The target is a bacterial protein of the CIA30 family, and the sequence used here may be a single domain of it. Its binding site consists largely of β-strands and the loops around them, and a 68-residue minibinder meets it with strands of its own.

Target sequence: MGGVSRETVALATIDGRRCVRLTGEVSLENNGGFIQMALDLNREGLLDASAYNGLRLLVRGNGEEYNVHLRTPDTVRPWQSYRASFSAPDEWQEVRLPFAEFQPYRLDTPLDVSRLRRLGLVAIGRPFQADLCVAEVSLY

Starting binder: MPEVTFRPSEEVEFEAVGRRRKGVVFRSEDGREMLAFAISSASESEAALRRFARRENEIRDALVAALQ

Co-folded model of the target and the binder:
């Protein structure tokens, strides 16, 4: 089973705001089902976010709903994650996602915010065109 | 605790799994870095991309050291 990748991640400037833009077609064909922009949260290890309450994103999209997936050493399978969602209209907005709102998917271990490995901004679940711009990612 | 904010800084280009790919480095004011890159399928498994991302960080560190 081979992959047909149509996603890109690139710098852009939208309404004068520098950002990274994730584009691509989400397909249910035999090689797809999601696209995402993955961010490694610490180069050589894990990010300890226990002093913070959640994630703050500055985003602009295309009116679609997107997921945030968090991964830790407890998410050992590719389909496991801790998940929250947000809608991204075609205008810049701030999204706040408290860590407490993230729900485990396909695992029983509670989210350990002292050992964050990766954040994913994910287009998944249905066929659609992803177009999501991210100008800021913050811990608050 | 003070908020920590990461913003896009520069593009990097690399080849992985037979394709030319782009990534974007995010930086905080205190110099922390994240690398953002696209993942689109199970054939680009997390393990393979994690191994690739570590190599990219090593290259970036070498460039920073050379500029000191």
């Amino acid at each position: 089973m081979g992959g047909v990748s149509r996603e890109t991640v690139a710098l852009a400037t939208i309404d004068g705001r520098r950002c990274v833009r994730l584009t691509g077609e989400v397909s249910l064909e035999n090689n797809g089902g999601f696209i995402q922009m993955a961010l490694d949260l610490n180069r050589e290890g894990l990010l300890d976010a226990s002093a913070y309450n959640g994630l703050r994103l500055l985003v602009r999209g295309n009116g679609e709903e997107y997921n945030v997936h968090l991964r830790t050493p407890d998410t050992v399978r590719p389909w496991q994650s801790y998940r929250a969602s947000f809608s991204a209209p075609d205008e810049w907005q701030e999204v706040r996602l408290p860590f407490a709102e993230f729900q485990p998917y396909r695992l029983d271990t509670p989210l350990d915010v002292s050992r964050l490995r990766r954040l994913g901004l994910v287009a998944i679940g249905r066929p659609f065109q992803a177009d999501l711009c991210v100008a800021e990612v913050s811990l608050y | 605790m003070p908020e920590v904010t990461f913003r896009p800084s520069e593009e990097v280009e690399f080849e992985a799994v037979g394709r030319r790919r782009k990534g974007v480095v995010f930086r905080s004011e205190d110099g922390r870095e994240m690398l953002a890159f696209a993942i689109s399928s199970a054939s680009e498994s997390e393990a393979a991309l994690r191994r690739f991302a570590r190599r990219e960080n090593e290259i970036r560190d070498a460039l920073v050291a050379a500029l000191q």

All structures and effects on binding described here are computed rather than measured, and may be mistaken. Each design carries mutations in the binder and is compared with the parent, the best design up to that point.

## Design 1: positions 6, 21 and 22

The mutations are phenylalanine 6 to aspartate, arginine 21 to lysine and lysine 22 to leucine. Phe6, in the first strand, pairs its backbone with target Val137, while the other two, in the second strand, graze target Glu7, Val9 and Ala10. The design is predicted to bind far worse. No reliable bound arrangement emerges, so the cause is uncertain, although aspartate is a poor strand former and may disturb the pairing.

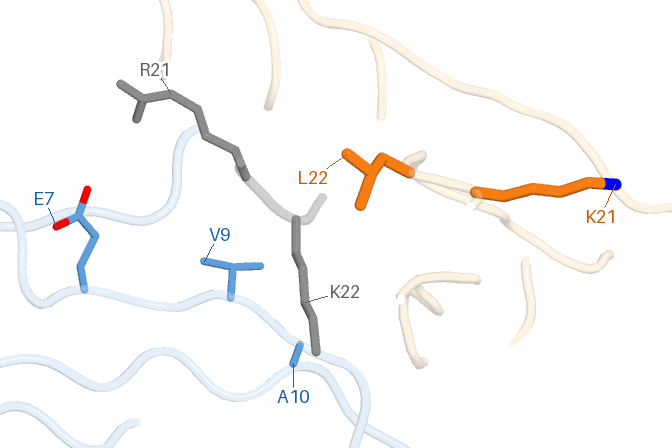
Lysine 22 to leucine and arginine 21 to lysine, overlaid on the parent's pose, with old side chains gray, new ones orange and target Glu7, Val9 and Ala10 blue. Dashes in these pictures mark polar contacts in a single prediction; a bond that most other predictions lack is treated as absent in the text.

## Design 2: positions 7 and 22

Arginine 7 to leucine replaces a salt bridge partner of target Glu136, and lysine 22 to glutamine alters a marginal contact. Predicted binding is unchanged. Leu7 still lies against Glu136 and Gln22 has no lasting partner, which suggests that the salt bridge is dispensable.

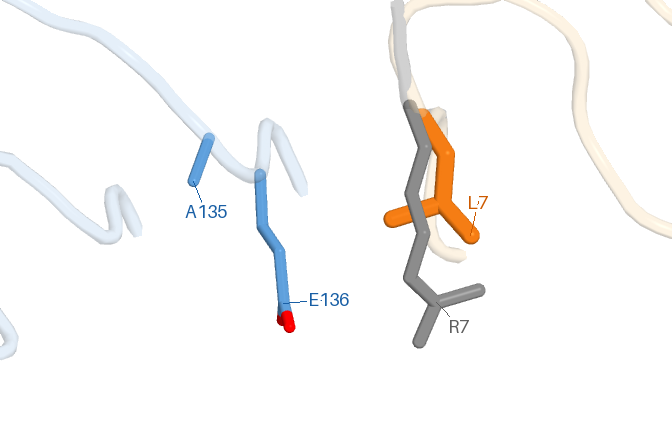
Arginine 7 to leucine, with target Ala135 and Glu136.

## Design 3: positions 4, 39 and 40

This design combines valine 4 to histidine, isoleucine 39 to glutamine and serine 40 to leucine. Val4 touches target Tyr52 and pairs with Leu139. In the third strand, Ile39 pairs with target Gln36 and Ser40 hydrogen-bonds to target Glu7. The combination is expected to hurt. Both backbone pairings survive, but Leu40 only brushes Glu7. Its bulk, or the loss of two strand-favoring, β-branched residues, could be responsible.

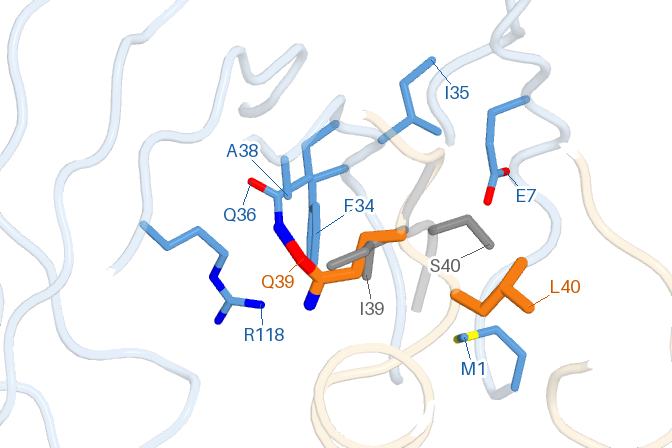
Isoleucine 39 to glutamine and serine 40 to leucine, near target Glu7, Phe34, Ile35 and Gln36.

## Design 4: positions 7 and 8

Arginine 7 to glycine and proline 8 to histidine change neighbors that rest against target Glu136 and against target Cys19 and Ala135, respectively. The pair is predicted to impair binding severely. The binder moves, Gly7 just reaches target Arg18, and His8 has no stable contact. Replacing a rigid proline beside a new, flexible glycine probably loosens the first strand.

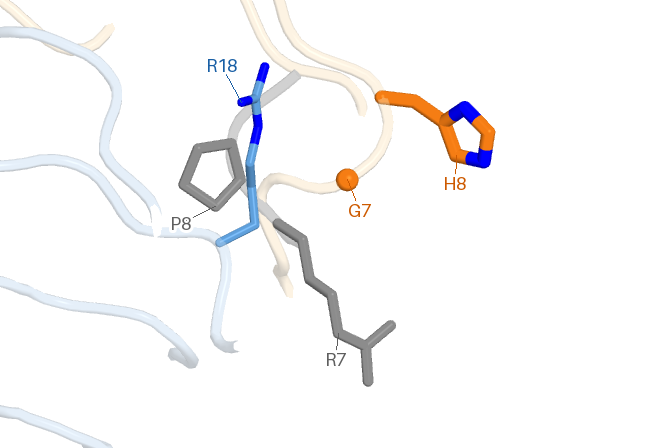
Proline 8 to histidine and arginine 7 to glycine near target Arg18, with the parent overlaid on the new pose.

## Design 5: positions 8 and 61

Proline 8 to histidine, at the contact with target Cys19 and Ala135, now comes with aspartate 61 to asparagine, at a helix position clear of the target. This design is predicted to bind worse. His8 reaches further, to target Leu11, Arg18 and Val20, but binder Ser9 loses its hydrogen bond to Arg18. Both His8 designs fall behind, so proline's compact shape may matter more than added contact.

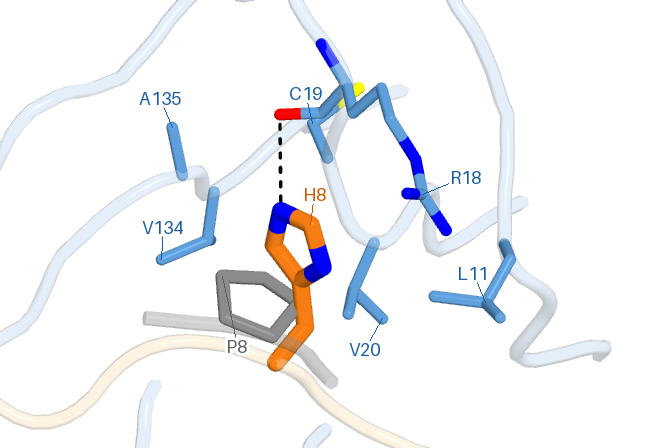
Proline 8 to histidine among target Leu11, Arg18, Cys19, Val20 and Ala135.

## Design 6: positions 35 and 43

Leucine 35 to valine affects a residue paired with target Asp40, and serine 43 to aspartate affects a loop residue with no regular partner. Together they are expected to make little difference. The binder shifts, with Val35 keeping the pairing and touching target Arg43. Asp43 approaches the like charge of target Glu7, which may offset any gain.

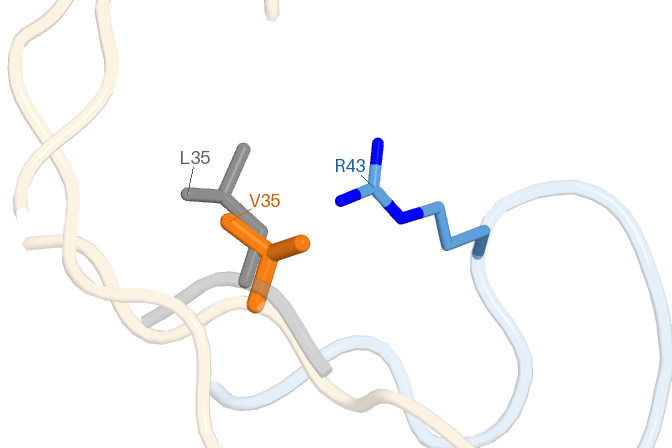
Leucine 35 to valine beside target Arg43.

## Design 7: positions 3, 26 and 37

Here the mutations are glutamate 3 to arginine, phenylalanine 26 to asparagine and phenylalanine 37 to lysine. Glu3 forms a salt bridge with target Arg56, Phe26 covers target Val20 and Leu39, and Phe37 pairs with and lies over target Ala38. Binding is predicted to be much weaker, and no dependable complex is obtained. Losing the aromatic rings plausibly strips out hydrophobic packing, while Arg3 could repel Arg56.

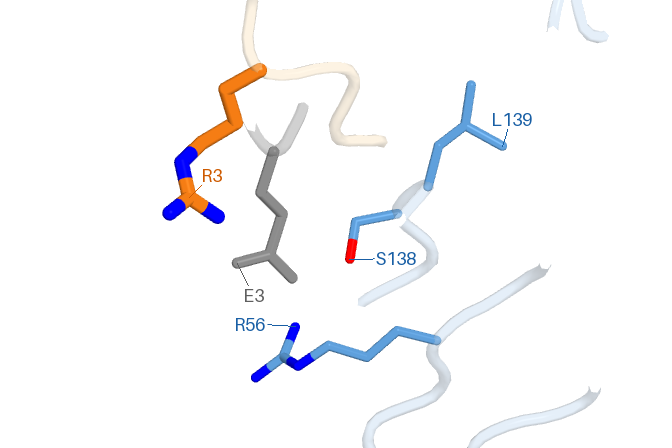
Glutamate 3 to arginine, with target Arg56, Ser138 and Leu139.

## Design 8: positions 34 and 39

Methionine 34 to leucine changes a contact with target Leu39 and Leu41, and isoleucine 39 to alanine trims the partner of target Gln36. The predicted effect is neutral. Leu34 stays against Leu39, whereas Ala39 makes only glancing contacts. New packing elsewhere, including binder Phe26 against target Val134, may compensate.

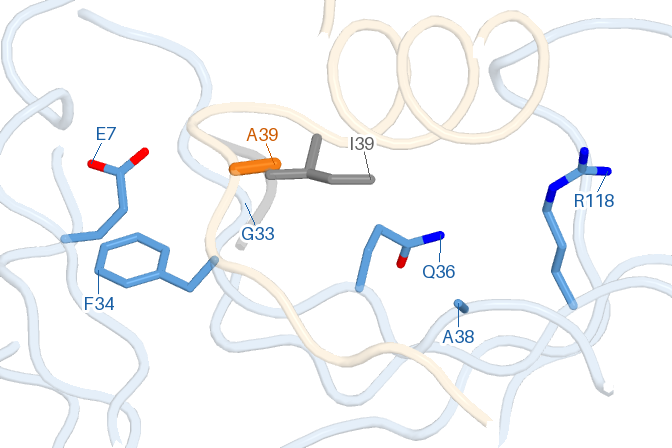
Isoleucine 39 to alanine, near target Glu7, Phe34 and Gln36.

## Design 9: positions 3 and 46

Glutamate 3 to glutamine neutralizes the partner of target Arg56, and glutamate 46 to glutamine neutralizes a helix residue that is off the interface. The design is predicted to bind about as well as the parent. The binder repositions and Gln3 settles against target Ser138. This salt bridge also appears optional, perhaps because it is exposed to water.

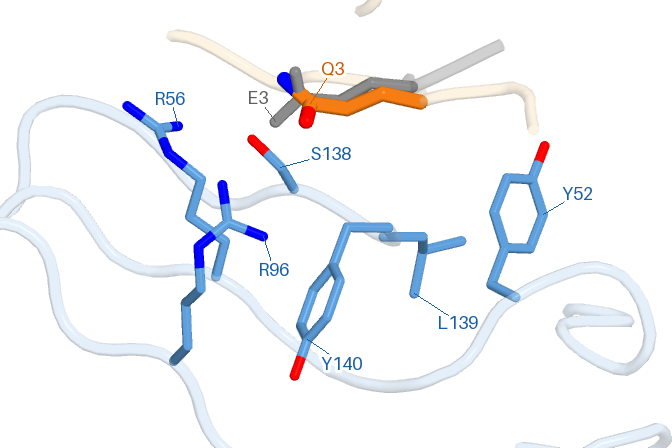
Glutamate 3 to glutamine, with target Arg56, Arg96, Ser138 and Tyr140.

## Design 10: positions 43 and 61

Serine 43 to threonine and aspartate 61 to alanine involve residues that make no sustained contact with the target. They are expected neither to help nor to hurt. The replacements also stay clear, which probably explains the result.

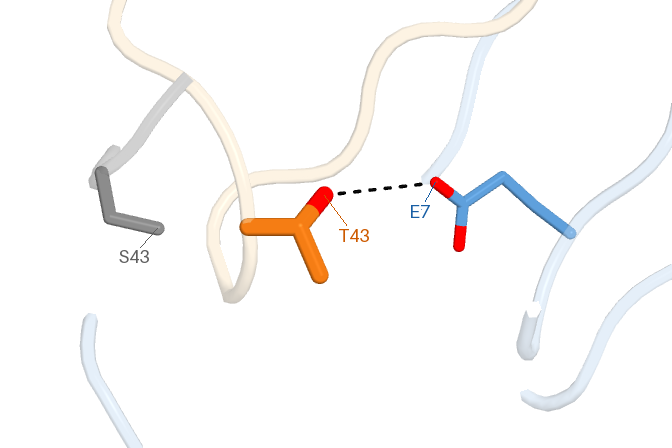
Serine 43 to threonine near target Glu7, with the parent overlaid on the new pose.

## Design 11: positions 3 and 5

Glutamate 3 to aspartate shortens the side chain that reaches target Arg56. Threonine 5 to isoleucine removes a hydroxyl from a residue that touches target Glu136 and hydrogen-bonds to Ser138. The pair is predicted to impair binding. Asp3 loses touch with the target, and Ile5 keeps its packing without the hydrogen bond. Since design 9 tolerates losing the salt bridge, a nonpolar Ile5 on this polar patch is the likelier cause, though it is not tested alone.

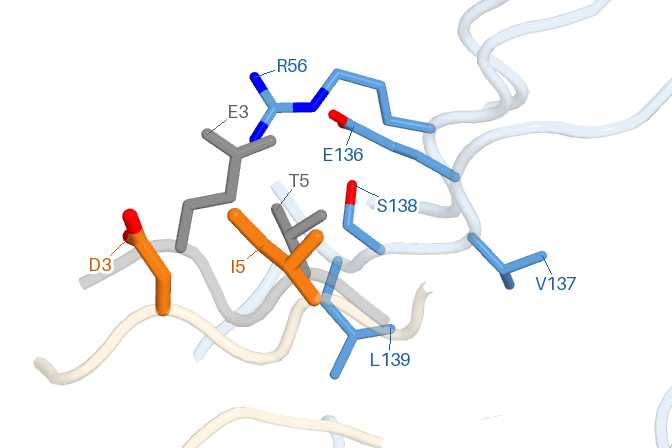
Threonine 5 to isoleucine and glutamate 3 to aspartate, with target Arg56, Glu136 and Ser138.

## Design 12: positions 11 and 53

Glutamate 11 to lysine alters a residue that touches target Leu11 and hydrogen-bonds to its backbone. Alanine 53 to glycine lies in the helix, without a target partner. These mutations are expected to help, and both are carried forward. Lys11 keeps the packing but not the hydrogen bond. The binder resettles, pairing its Glu33 with target Arg43 and bringing its Phe26 against target Val134. The gain may come from that movement, since the local contacts do not explain it.

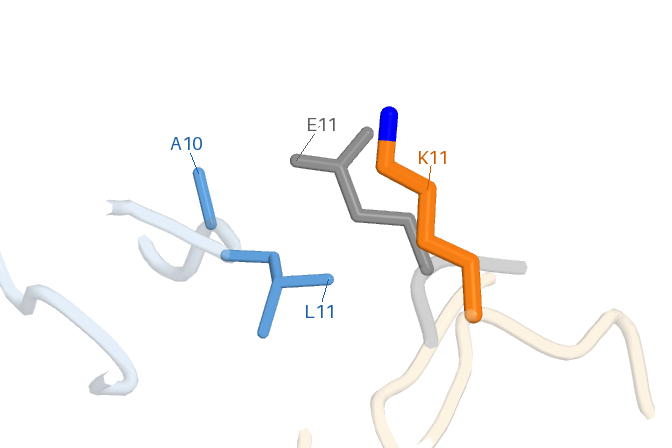
Glutamate 11 to lysine beside target Ala10 and Leu11.

## Design 13: positions 11 and 40

The mutations are lysine 11 to glutamine and serine 40 to alanine. In the new parent, Lys11 rests against target Leu11 and Ser40 skims target Phe34 and Ile35. The design is predicted to bind better and becomes the parent. Gln11 restores the hydrogen bond to Leu11, and Ala40 fits against target Glu7 and Ile35. As the binder shifts, its Arg19 and Arg21 form salt bridges with Glu7. A small residue at 40 may allow this approach, although neither mutation is isolated.

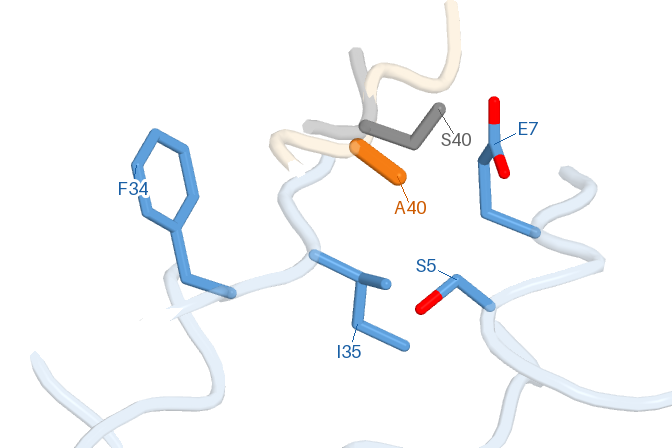
Serine 40 to alanine, with target Glu7, Phe34 and Ile35.

## Design 14: positions 34, 41 and 60

Methionine 34 to leucine returns, with serine 41 to alanine and arginine 60 to leucine. Met34 touches target Leu39 and Leu41, and Ser41 pairs with target Phe34. Arg60, in the helix, forms a salt bridge with target Asp40 but sits near target Arg118. The set is predicted to improve binding, and all three are kept. Leu34 and Ala41 preserve their contacts, while Leu60 lies along target Asp40, Asn42 and Arg43. Relief of repulsion from Arg118 may contribute, as may alanine's better match to the Phe34 ring.

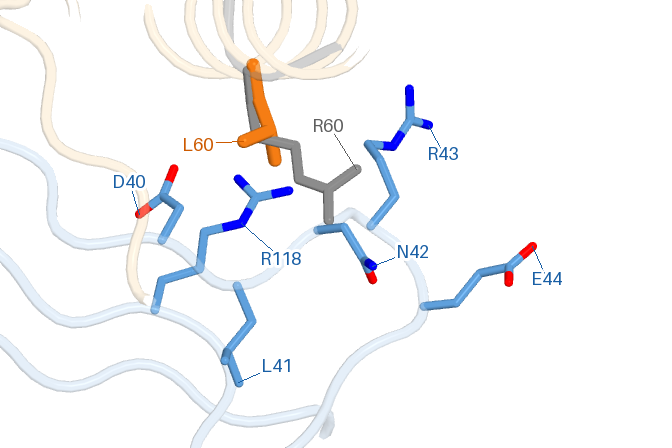
Arginine 60 to leucine, with target Asp40, Asn42, Arg43 and Arg118.

## Design 15: positions 11, 50 and 60

Glutamine 11 to glutamate and leucine 60 to arginine restore the starting residues facing target Leu11 and Asp40. Arginine 50 to glutamate reverses a helix charge near target Arg77 and Trp79. No appreciable change in binding is predicted, so the parent stays. Glu11 keeps the hydrogen bond, Glu50 gains a salt bridge with Arg77, and Arg60 regains both its salt bridge and its proximity to Arg118. The effects may cancel, or each may be small.

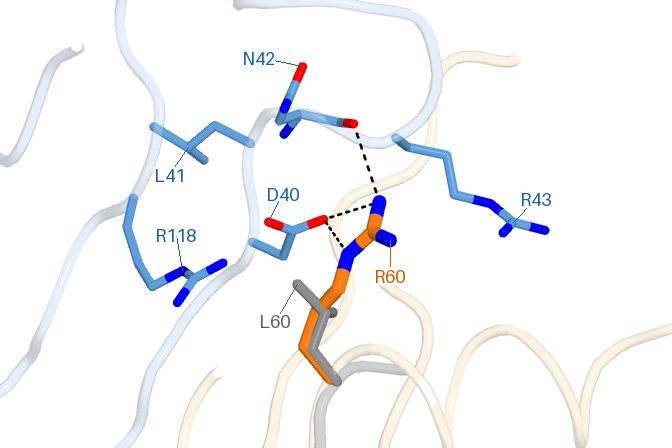
Leucine 60 to arginine, with target Asp40, Asn42, Arg43 and Arg118.

## Design 16: positions 6, 36 and 43

This design has phenylalanine 6 to arginine, alanine 36 to tryptophan and serine 43 to tyrosine. Phe6 pairs with and touches target Val137, Ala36 is loosely near target Met37 and Leu39, and Ser43 meets target Asn31. It is predicted to match the parent and is not adopted. Arg6 retains the backbone pairing, Trp36 reaches target Val20, Leu121 and Val134, and Tyr43 meets target Phe34 and Ile124. Lost contacts at position 6 and the binder's N-terminus may balance the added packing.

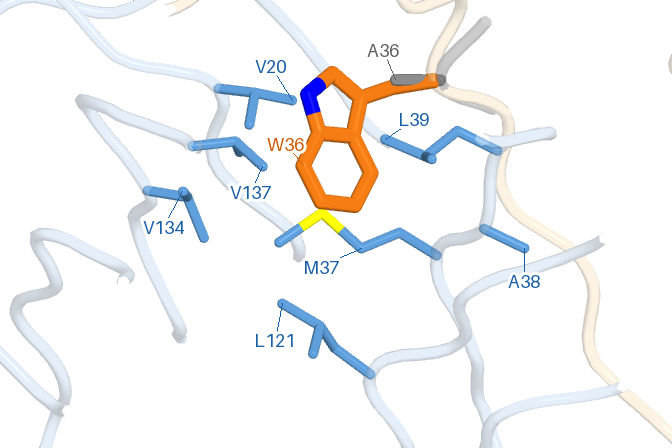
Alanine 36 to tryptophan among target Val20, Met37, Leu39, Leu121 and Val134.

## The resulting binder

Design 14 is the best overall and is predicted to bind far better than the starting binder, with a confidently modelled interface. It carries Gln11, Leu34, Ala40, Ala41, Gly53 and Leu60.

Final binder: MPEVTFRPSEQVEFEAVGRRRKGVVFRSEDGRELLAFAIAAASESEAALRRFGRRENEILDALVAALQ

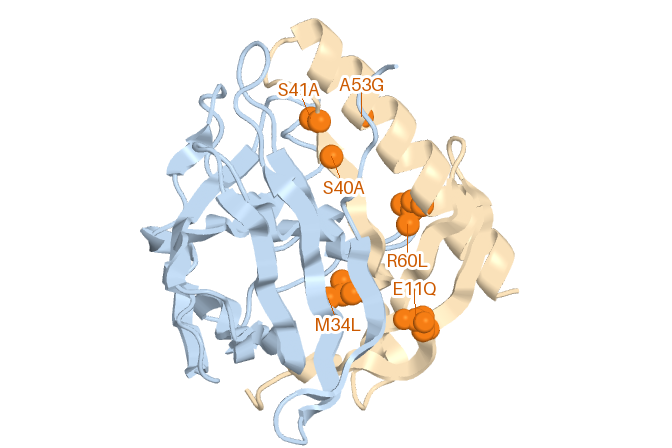
The final complex, with the target pale blue, the binder pale orange and side chains that differ from the start as orange spheres.

The predictions favor a binder that pairs with the target along two stretches of backbone: binder residues 4 and 6 with target Leu139 and Val137, and binder residues 35, 37, 39 and 41 with target Asp40, Ala38, Gln36 and Phe34. Between these, nonpolar binder residues Val24, Phe26 and Leu34 cover target Leu11, Val20, Leu39 and Leu41.

Because the mutations come in groups, individual preferences remain inferences. In the binder, the predictions favor proline at 8, threonine at 5, phenylalanine at 26 and 37, small residues at 40 and 41, and glutamine or glutamate at 11. Leucine suits position 60, though arginine is tolerated alongside other mutations. The salt bridges at 3 and 7 appear optional, and position 43 accepts varied side chains. The substitutions to avoid are those found in designs predicted to bind worse, especially aspartate at 6, glycine at 7, histidine at 8, leucine at 40 and polar residues at 26 and 37.